# A Helical Minibinder on a Phage Tail Protein

The most distinctive residue at this site is a proline at the start of a short helix, directly after two acidic residues. It offers a rigid, greasy surface beside concentrated negative charge. The target is a bacterial phage tail protein, and the binder is a 64-residue minibinder. All structures and binding outcomes here are computed predictions, not laboratory measurements.

Target sequence: MPDPIISFIHAIHLAATAVEVPSETNKMDGVTDAPVNYTADSVDIAYLGQDGGWKRSMTTSKSFQIPISGHHMPEDPTHVLLRDAFLNNETVWLLIVKDADAAPGSQGDRFPVKVTSYEEGRTSTDVVTFSATLSGQGAPSAL

Starting binder sequence: SKEYVEKRKRQLREEQRESGQRYDALIERAKNAGNPKALAKLKAQRADTEAQFERLFERVDAQA

Here is the predicted structure of the unmutated complex.
């Protein structure tokens, strides 16, 4: 049976363009955590006397955010791309493969993102780490 | 239709151009930072991305 950490790491890719698909060259090694957090923004709708004072709401927009972290690999082109995207405020695409054996369109998701925070650090044992916040730039699409 | 295919090809050519410019910038910054291993890997990634664009052009042409 597959090791979950190995499968998760193998499933994460970072691409410089929207058309790229998962490949060995854009596979992002070193990632230990990359949860997808979805949020819906809303506005309250209330008219005098209409709902007896009970609150209603209407969704105005949807967004997502992906805090990504792991071990920093400065010679890996995906890590270079991540840092560069932050410094130059450029969009990148995070590809999360959930089932590589599925048909195209059912293998995972493509997330258009901007890097809105980026940190590199060292642990007390000299392990070099990175963390970043990936902020959604439109809707995800299927892989 | 032929018009639909030509529109798709124009979109792909523009995306390909932008991809090339993006990788050229990444490669240039890796050179300036003195990171030769990252430089070599970025060039390989650029070549693989170009191959992906070539396959996409072939699929669009097959629809004509």
């Amino acid at each position: 049976m597959p090791d979950p950490i190995i499968s998760f790491i193998h499933a994460i890719h970072l691409a410089a363009t929207a058309v790229e698909v998962p490949s060995e060259t854009n596979k992002m090694d070193g990632v230990t955590d990359a949860p997808v957090n979805y949020t819906a923004d809303s506005v309250d709708i209330a008219y005098l006397g209409q709902d007896g004072g009970w609150k209603r709401s209407m969704t105005t927009s949807k967004s997502f955010q992906i805090p990504i972290s792991g071990h920093h690999m400065p010679e890996d082109p995906t890590h270079v791309l991540l840092r560069d995207a932050f410094l130059n405020n450029e969009t990148v695409w995070l590809l999360i493969v959930k089932d590589a054996d599925a048909a195209p369109g059912s293998q995972g998701d493509r997330f258009p993102v901007k890097v809105t925070s980026y940190e590199e650090g060292r642990t007390s044992t000299d392990v070099v780490t990175f963390s970043a916040t990936l902020s959604g730039q439109g809707a995800p699409s299927a892989l | 239709s032929k018009e639909y295919v030509e529109k798709r090809k124009r979109q792909l050519r523009e995306e390909q151009r932008e991809s090339g410019q993006r990788y050229d910038a990444l490669i240039e910054r890796a050179k300036n930072a003195g990171n030769p291993k990252a430089l070599a890997k970025l060039k390989a990634q650029r070549a693989d991305t170009e191959a992906q664009f070539e396959r996409l052009f072939e699929r669009v042409d097959a629809q004509a």

The proline is target Pro77, preceded by Glu75 and Asp76. Nearby lie the loop from Ala16 to Asn26, the helix carrying Leu81 and Asp84, and the stretch around Glu90. The starting binder has no reliable predicted placement on this surface, so its contacts cannot be read. Each design below modifies the running best, and its replacements are kept only if it is predicted to do better.

## Across both binder helices

The first design combines K7N and Y23F in binder helix 1 with Q52E in helix 2. Together they are predicted to be harmless, leaving binding about the same, and the running best stays put. Neither version has a dependable pose, so the contacts cannot say why.

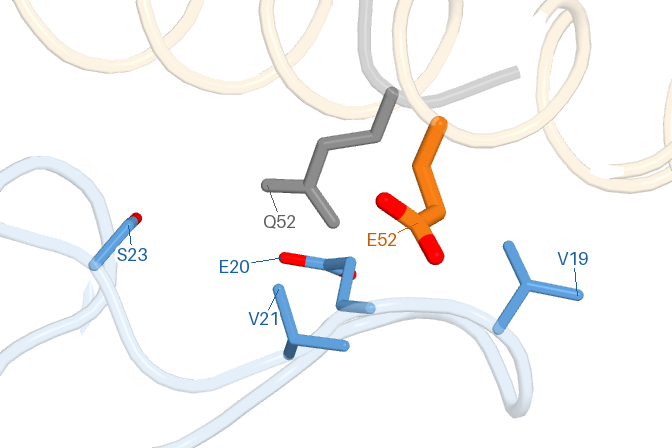
Close-up of Q52E, with the old side chain in gray, the new one in orange and target residues Val19, Glu20, Val21 and Ser23 in blue. Dashes in these pictures mark polar contacts in a single prediction; the description keeps to bonds found in a majority of the models.

R22H and L26R both fall in helix 1. This design is predicted to bind more weakly than the running best, so neither replacement is kept. Again there is no trustworthy interface before or after, and the cause stays open.

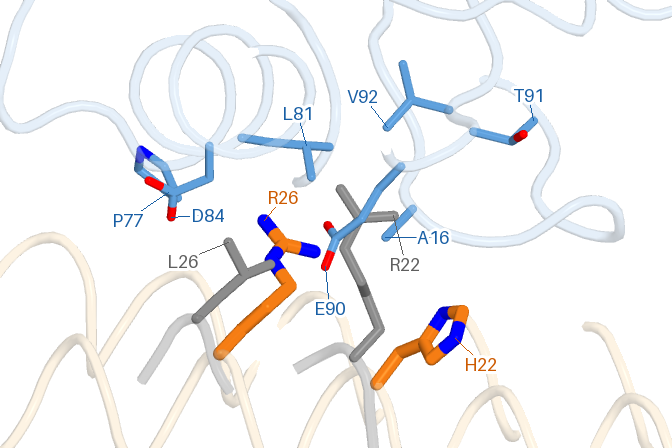
Close-up of R22H and L26R, with target residues including Ala16, Leu81, Asp84 and Glu90.

## Helix 2 and the connecting loop

A38L and Q52R both alter helix 2. The pair is predicted to be helpful, and it becomes the running best. Contacts now appear: Leu38 rests against target Glu75, Pro77 and Val80, while Arg52 hydrogen-bonds to the backbone of Val19 and lies along Val19 and Val21. Leucine's larger apolar side chain probably suits Pro77 and Val80 better than alanine, though the two replacements are not separated.

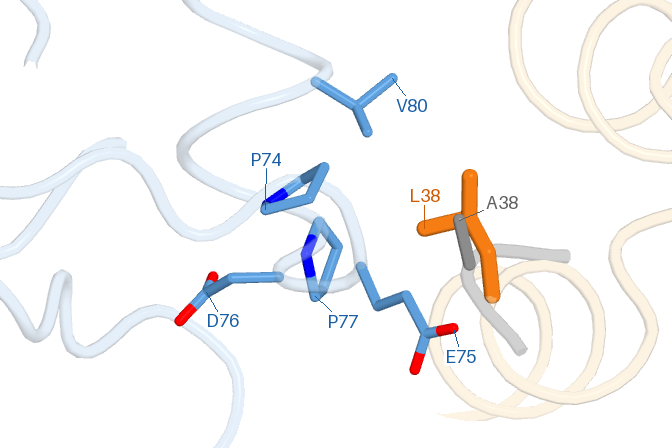
Close-up of A38L, with target residues Pro74, Glu75, Asp76, Pro77 and Val80.

Next come N35R in the loop between the helices, and Q45F and T49A in helix 2. A large gain is predicted, and all three are carried forward. Asn35 only grazes Glu75; Arg35 forms a salt bridge with it and hydrogen-bonds to the backbone of Pro74. Gln45 gives up a hydrogen bond to the backbone of Thr25, but Phe45 covers Thr25, Asn26, Pro77, Thr78 and Leu81. Ala49 sits against Glu20. In helix 1, Arg22 gains contact with Ala16, and Tyr23 gains a hydrogen bond to Glu20. Added charge pairing and aromatic surface plausibly both contribute, in shares that cannot be assigned.

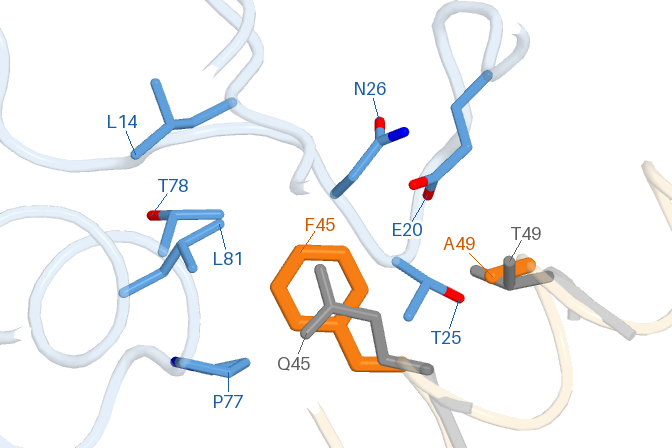
Close-up of Q45F and T49A, with target residues including Glu20, Thr25, Asn26, Pro77 and Leu81.

## Helix 1 beside Ala16, Glu90 and Leu81

Y23K in helix 1 and F45T in helix 2 make up the next design. It is predicted to destabilize the complex severely, and the running best is unchanged. Tyr23 had contacted Ala16 and Glu20, and Phe45 had covered the Pro77 area; with Lys23 and Thr45, no dependable pose remains. A likely factor is that threonine is too small and polar to replace phenylalanine's apolar surface.

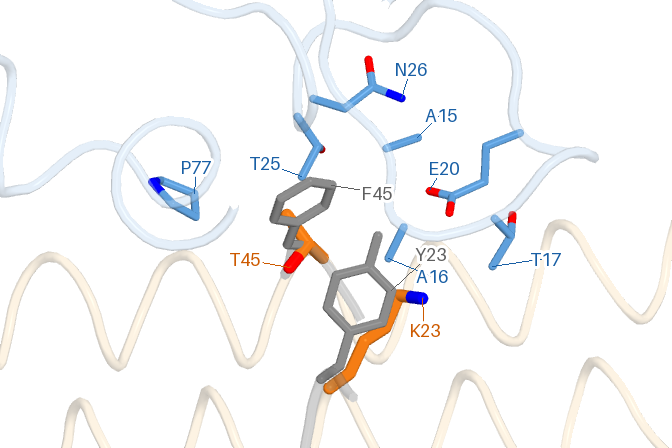
Close-up of F45T and Y23K, with the variant laid onto the earlier design's pose and target residues including Ala16, Glu20, Thr25 and Pro77.

R22N is joined by A49L and R52I in helix 2. The design underperforms the running best by a wide margin in silico and is set aside. Arg22 had hydrogen-bonded to the backbones of Ala16 and Thr91 and formed a salt bridge with Glu90. Ala49 had touched Glu20, and Arg52 had reached Val19 and Val21, close to the like-charged target Arg110. None of these contacts can be placed confidently afterwards. Asparagine cannot supply the positive charge facing Glu90, which may account for part of the loss.

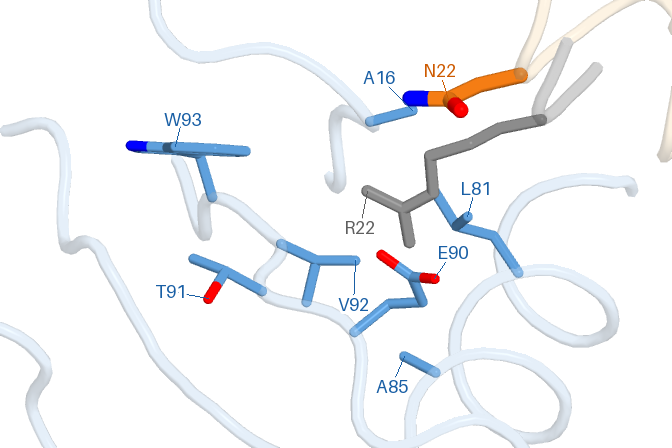
Close-up of R22N, with target residues including Ala16, Glu90, Thr91 and Val92.

R22E appears with D48N, in helix 2. A large loss is predicted, and neither replacement is retained. Glu22 puts negative charge where Arg22 had paired with Glu90, so repulsion is a reasonable inference. Asp48 had hydrogen-bonded to Ser23 and rested on Thr25, though near the like-charged Glu20. Its replacement by asparagine may also matter, but the predicted pose is lost and the effects cannot be divided.

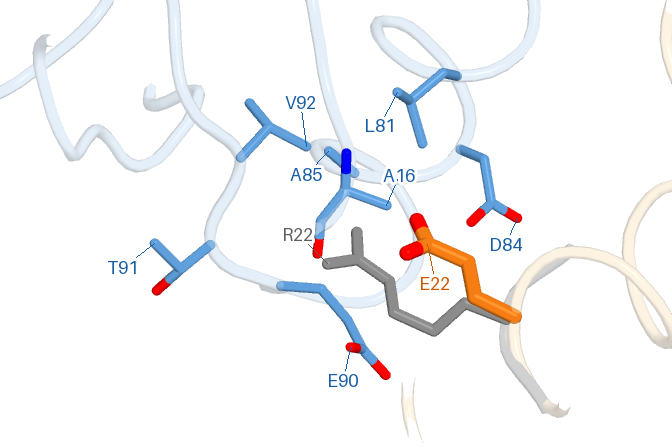
Close-up of R22E, with the variant laid onto the earlier design's pose and target residues including Ala16, Glu90 and Thr91.

L26R in helix 1 is paired with R35K in the loop. This design is predicted to bind far more weakly, and the running best stands. Leu26 had sat against Leu81 and Asp84, while Arg35 had held Glu75 and the backbone of Pro74; neither new residue has a dependable position. Losing leucine's apolar contact with Leu81 is one plausible cost. Lysine keeps the charge at position 35, yet its part in the result is unresolved.

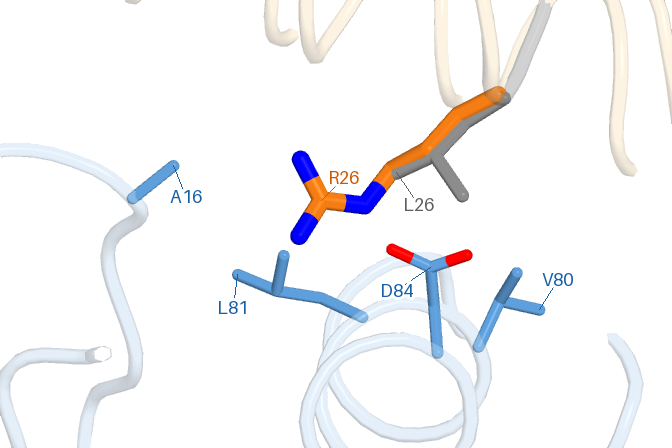
Close-up of L26R, with the variant laid onto the earlier design's pose and target residues Ala16, Val80, Leu81 and Asp84.

## From Asp84 to Pro77 and Val21

R29Y in helix 1 comes with L42V in helix 2. Together they are predicted to be very harmful, and they go no further. Arg29 had made a salt bridge with Asp84, and Leu42 had rested on Pro77; both contacts vanish with the confident pose. Tyrosine lacks the charge to pair with Asp84, and valine offers less apolar surface, so either change could contribute.

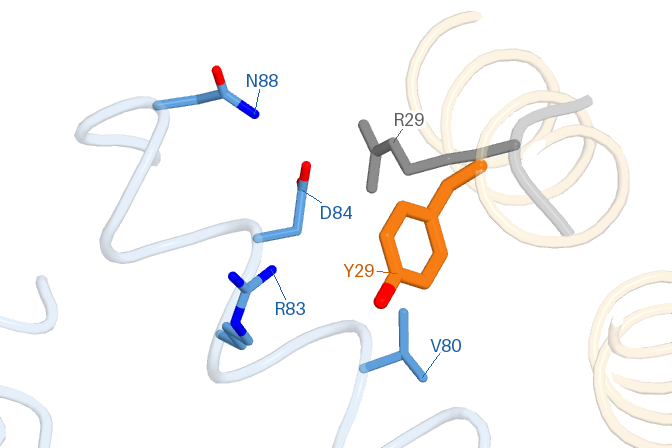
Close-up of R29Y, with target residues Val80, Arg83, Asp84 and Asn88.

K41R and R52Q both sit in helix 2. The design outperforms the running best in silico and takes its place. Arg41 keeps the contact with Pro77 and adds a hydrogen bond to the backbone of Glu75. Gln52 exchanges Arg52's contacts for packing against Glu20 and a hydrogen bond to the backbone of Val21, while Ala49 loses its contact with Glu20. Being neutral, glutamine also removes the like charge near target Arg110, a possible benefit.

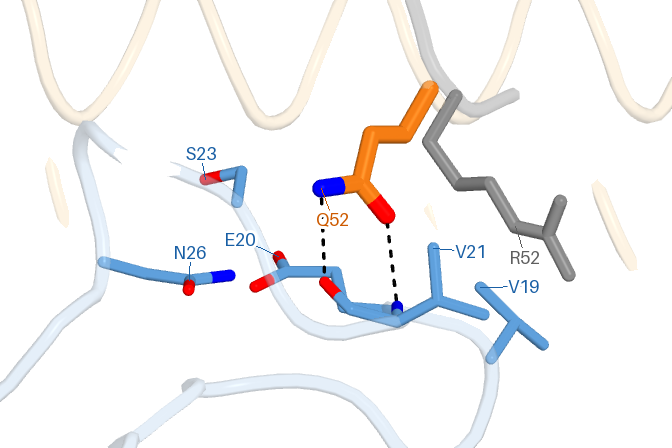
Close-up of R52Q, with target residues Val19, Glu20, Val21, Ser23 and Asn26.

## The Ala16 to Val21 stretch

Y23N in helix 1 and F53M in helix 2 are tested together. They are predicted to weaken binding, so the running best holds. Asn23 retains only a slight contact with Ala16 and loses the hydrogen bond to Glu20. Met53 still meets Val19 but no longer Thr17. Elsewhere, Ala49 regains Glu20 and Phe45 loses Thr78. Less aromatic surface at both positions is a plausible reason.

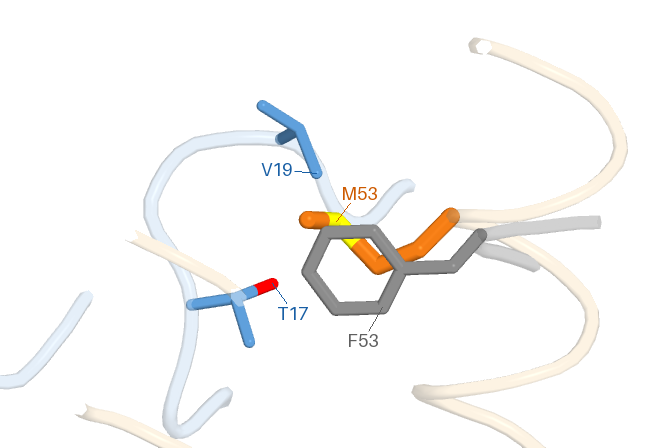
Close-up of F53M, with target residues Thr17 and Val19.

A49R and L56F are both in helix 2. A large predicted loss follows, and neither is adopted. Ala49 had only brushed Glu20, and Leu56 had rested on Val19; no reliable pose survives. Arginine's charge should suit Glu20, so charge does not explain the result. Both new side chains are bulkier, and crowding is one possibility.

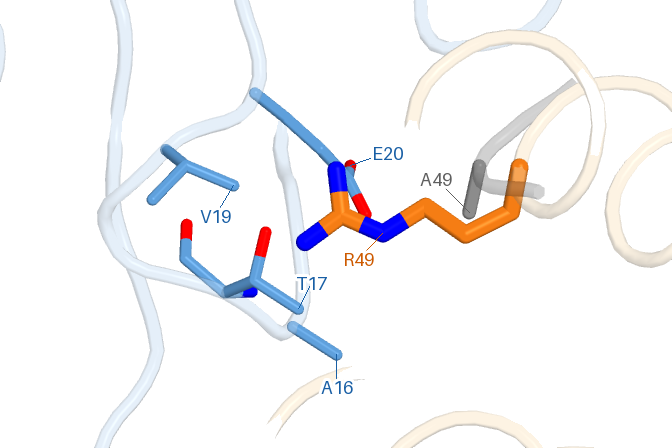
Close-up of A49R, with the variant laid onto the earlier design's pose and target residues Ala16, Thr17, Val19 and Glu20.

L12E in helix 1 is combined with Q52R in helix 2. The complex is predicted to be much less stable, and the running best remains. Glu12 still grazes Val19, and Arg52 rests on Val19 and Val21 but gives up glutamine's hydrogen bond to the backbone of Val21. Leu38 gains Pro77, Arg41 gains a salt bridge with Asp76, and Ala49 gains Glu20; Asp48 loses Thr25, and Leu56 loses Val19. Placing a charged glutamate beside apolar Val19 may be costly, but these mixed contacts do not fully explain so large a loss.

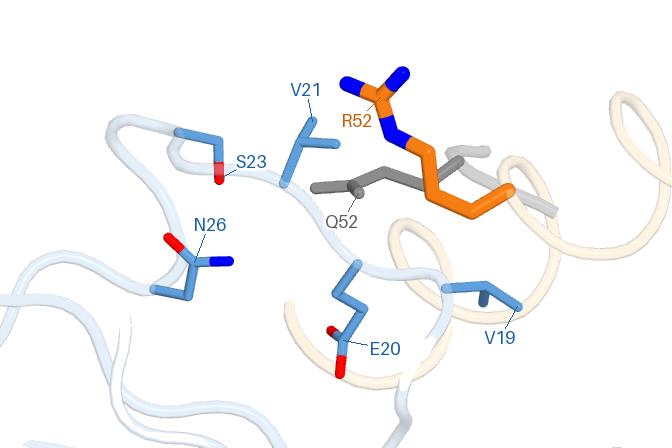
Close-up of Q52R, with target residues Val19, Glu20, Val21, Ser23 and Asn26.

## The acidic edge and the outer face of helix 1

R29K in helix 1 and R41K in helix 2 both preserve positive charge. The predicted effect is neutral, and the running best is kept. Arg29 has no steady target contact here, whereas Lys29 forms a salt bridge with Asp84. Lys41 stays on Pro77 but loses the hydrogen bond to the backbone of Glu75. The gain and loss may offset each other.

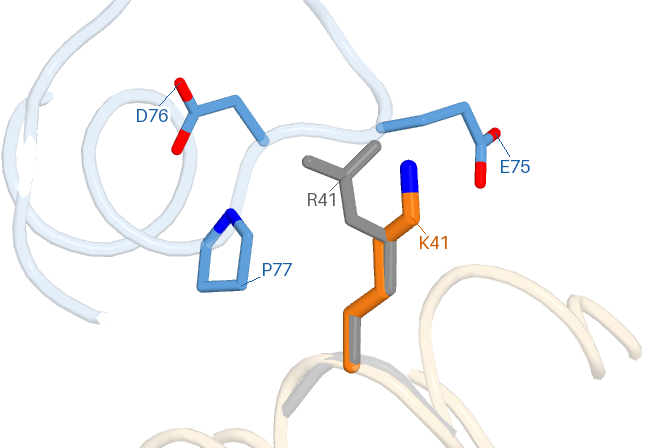
Close-up of R41K, with target residues Glu75, Asp76 and Pro77.

K37R and R41K, both in helix 2, form another charge-preserving pair. They are predicted to make little difference, and the running best does not change. Residue 37 grazes Glu75 before and after, while Lys41 again keeps Pro77 without the backbone hydrogen bond. Retained charge and packing probably help explain the similar result.

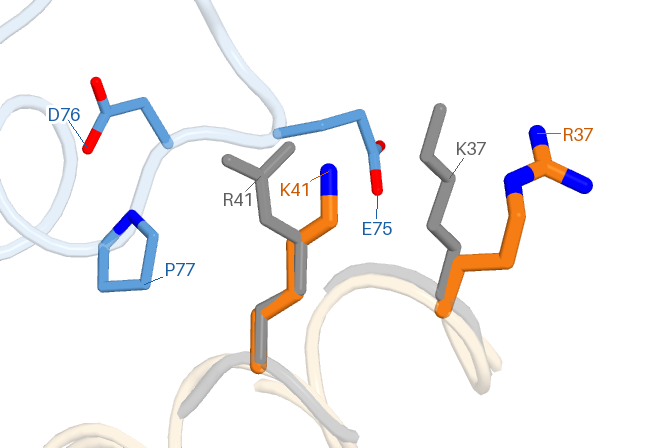
Close-up of R41K and K37R, with target residues Glu75, Asp76 and Pro77.

E15S and R29W both belong to helix 1. This design is predicted to bind more weakly, and its replacements are dropped. Glu15 lightly touches Thr17, Ala18 and Val19; the smaller Ser15 reaches only Thr17. Trp29 merely grazes Val80, where Arg29 had no steady contact. The reduced reach at position 15 may matter, but such slight contacts leave the cause uncertain.

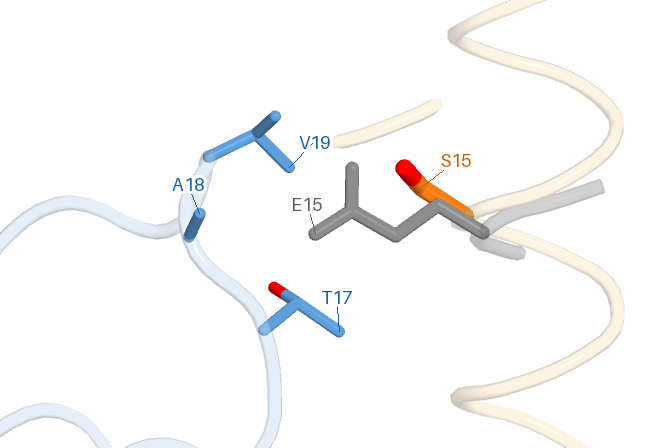
Close-up of E15S, with target residues Thr17, Ala18 and Val19.

The overall best is therefore the design that introduced K41R and R52Q. Relative to the start it carries N35R, A38L, K41R, Q45F and T49A, with position 52 back to glutamine. It is predicted to bind far more tightly than the starting design, through a confidently modelled interface.

Final binder sequence: SKEYVEKRKRQLREEQRESGQRYDALIERAKNAGRPKLLARLKAFRADAEAQFERLFERVDAQA

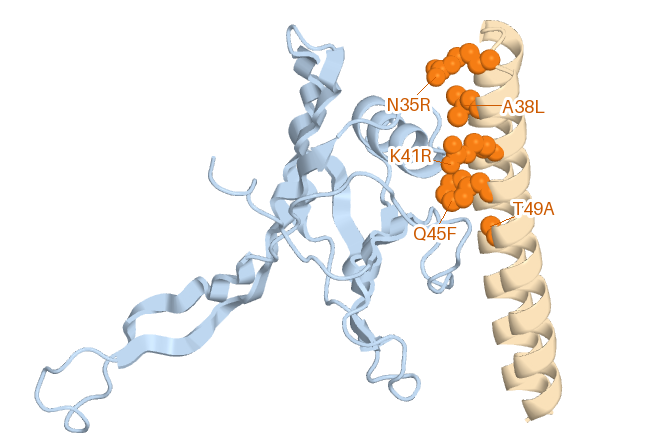
The whole final complex, with the target in pale blue, the binder in pale orange, and the side chains that differ from the start as orange spheres.

## What this target wants from a binder

The predictions favor apolar side chains around target Pro77: Phe45 as a broad aromatic cover, with Leu38 and Leu42 beside it and Leu26 against Leu81. Phe53 and Leu56 serve the same purpose near Val19. Small or polar substitutes at 45, and arginine at 26, appear only in designs predicted to do worse.

Positive charge suits the acidic rim. Arg22 serves Glu90 and the neighboring backbone, and Arg35 serves Glu75. At 41, arginine or lysine seems acceptable, since both designs with lysine there rank about level with the best. At 23, tyrosine combines contact with Ala16 and a hydrogen bond to Glu20; lysine and asparagine accompany predicted losses.

Asp48 is worth keeping for Ser23, and a small alanine at 49 looks prudent. Glutamine suits 52 in the final design, although arginine there also featured in earlier improvements. The predictions advise against negative charge at 22 and caution against it at 12. Because every design changed more than one residue, these are preferences to test singly, not isolated effects.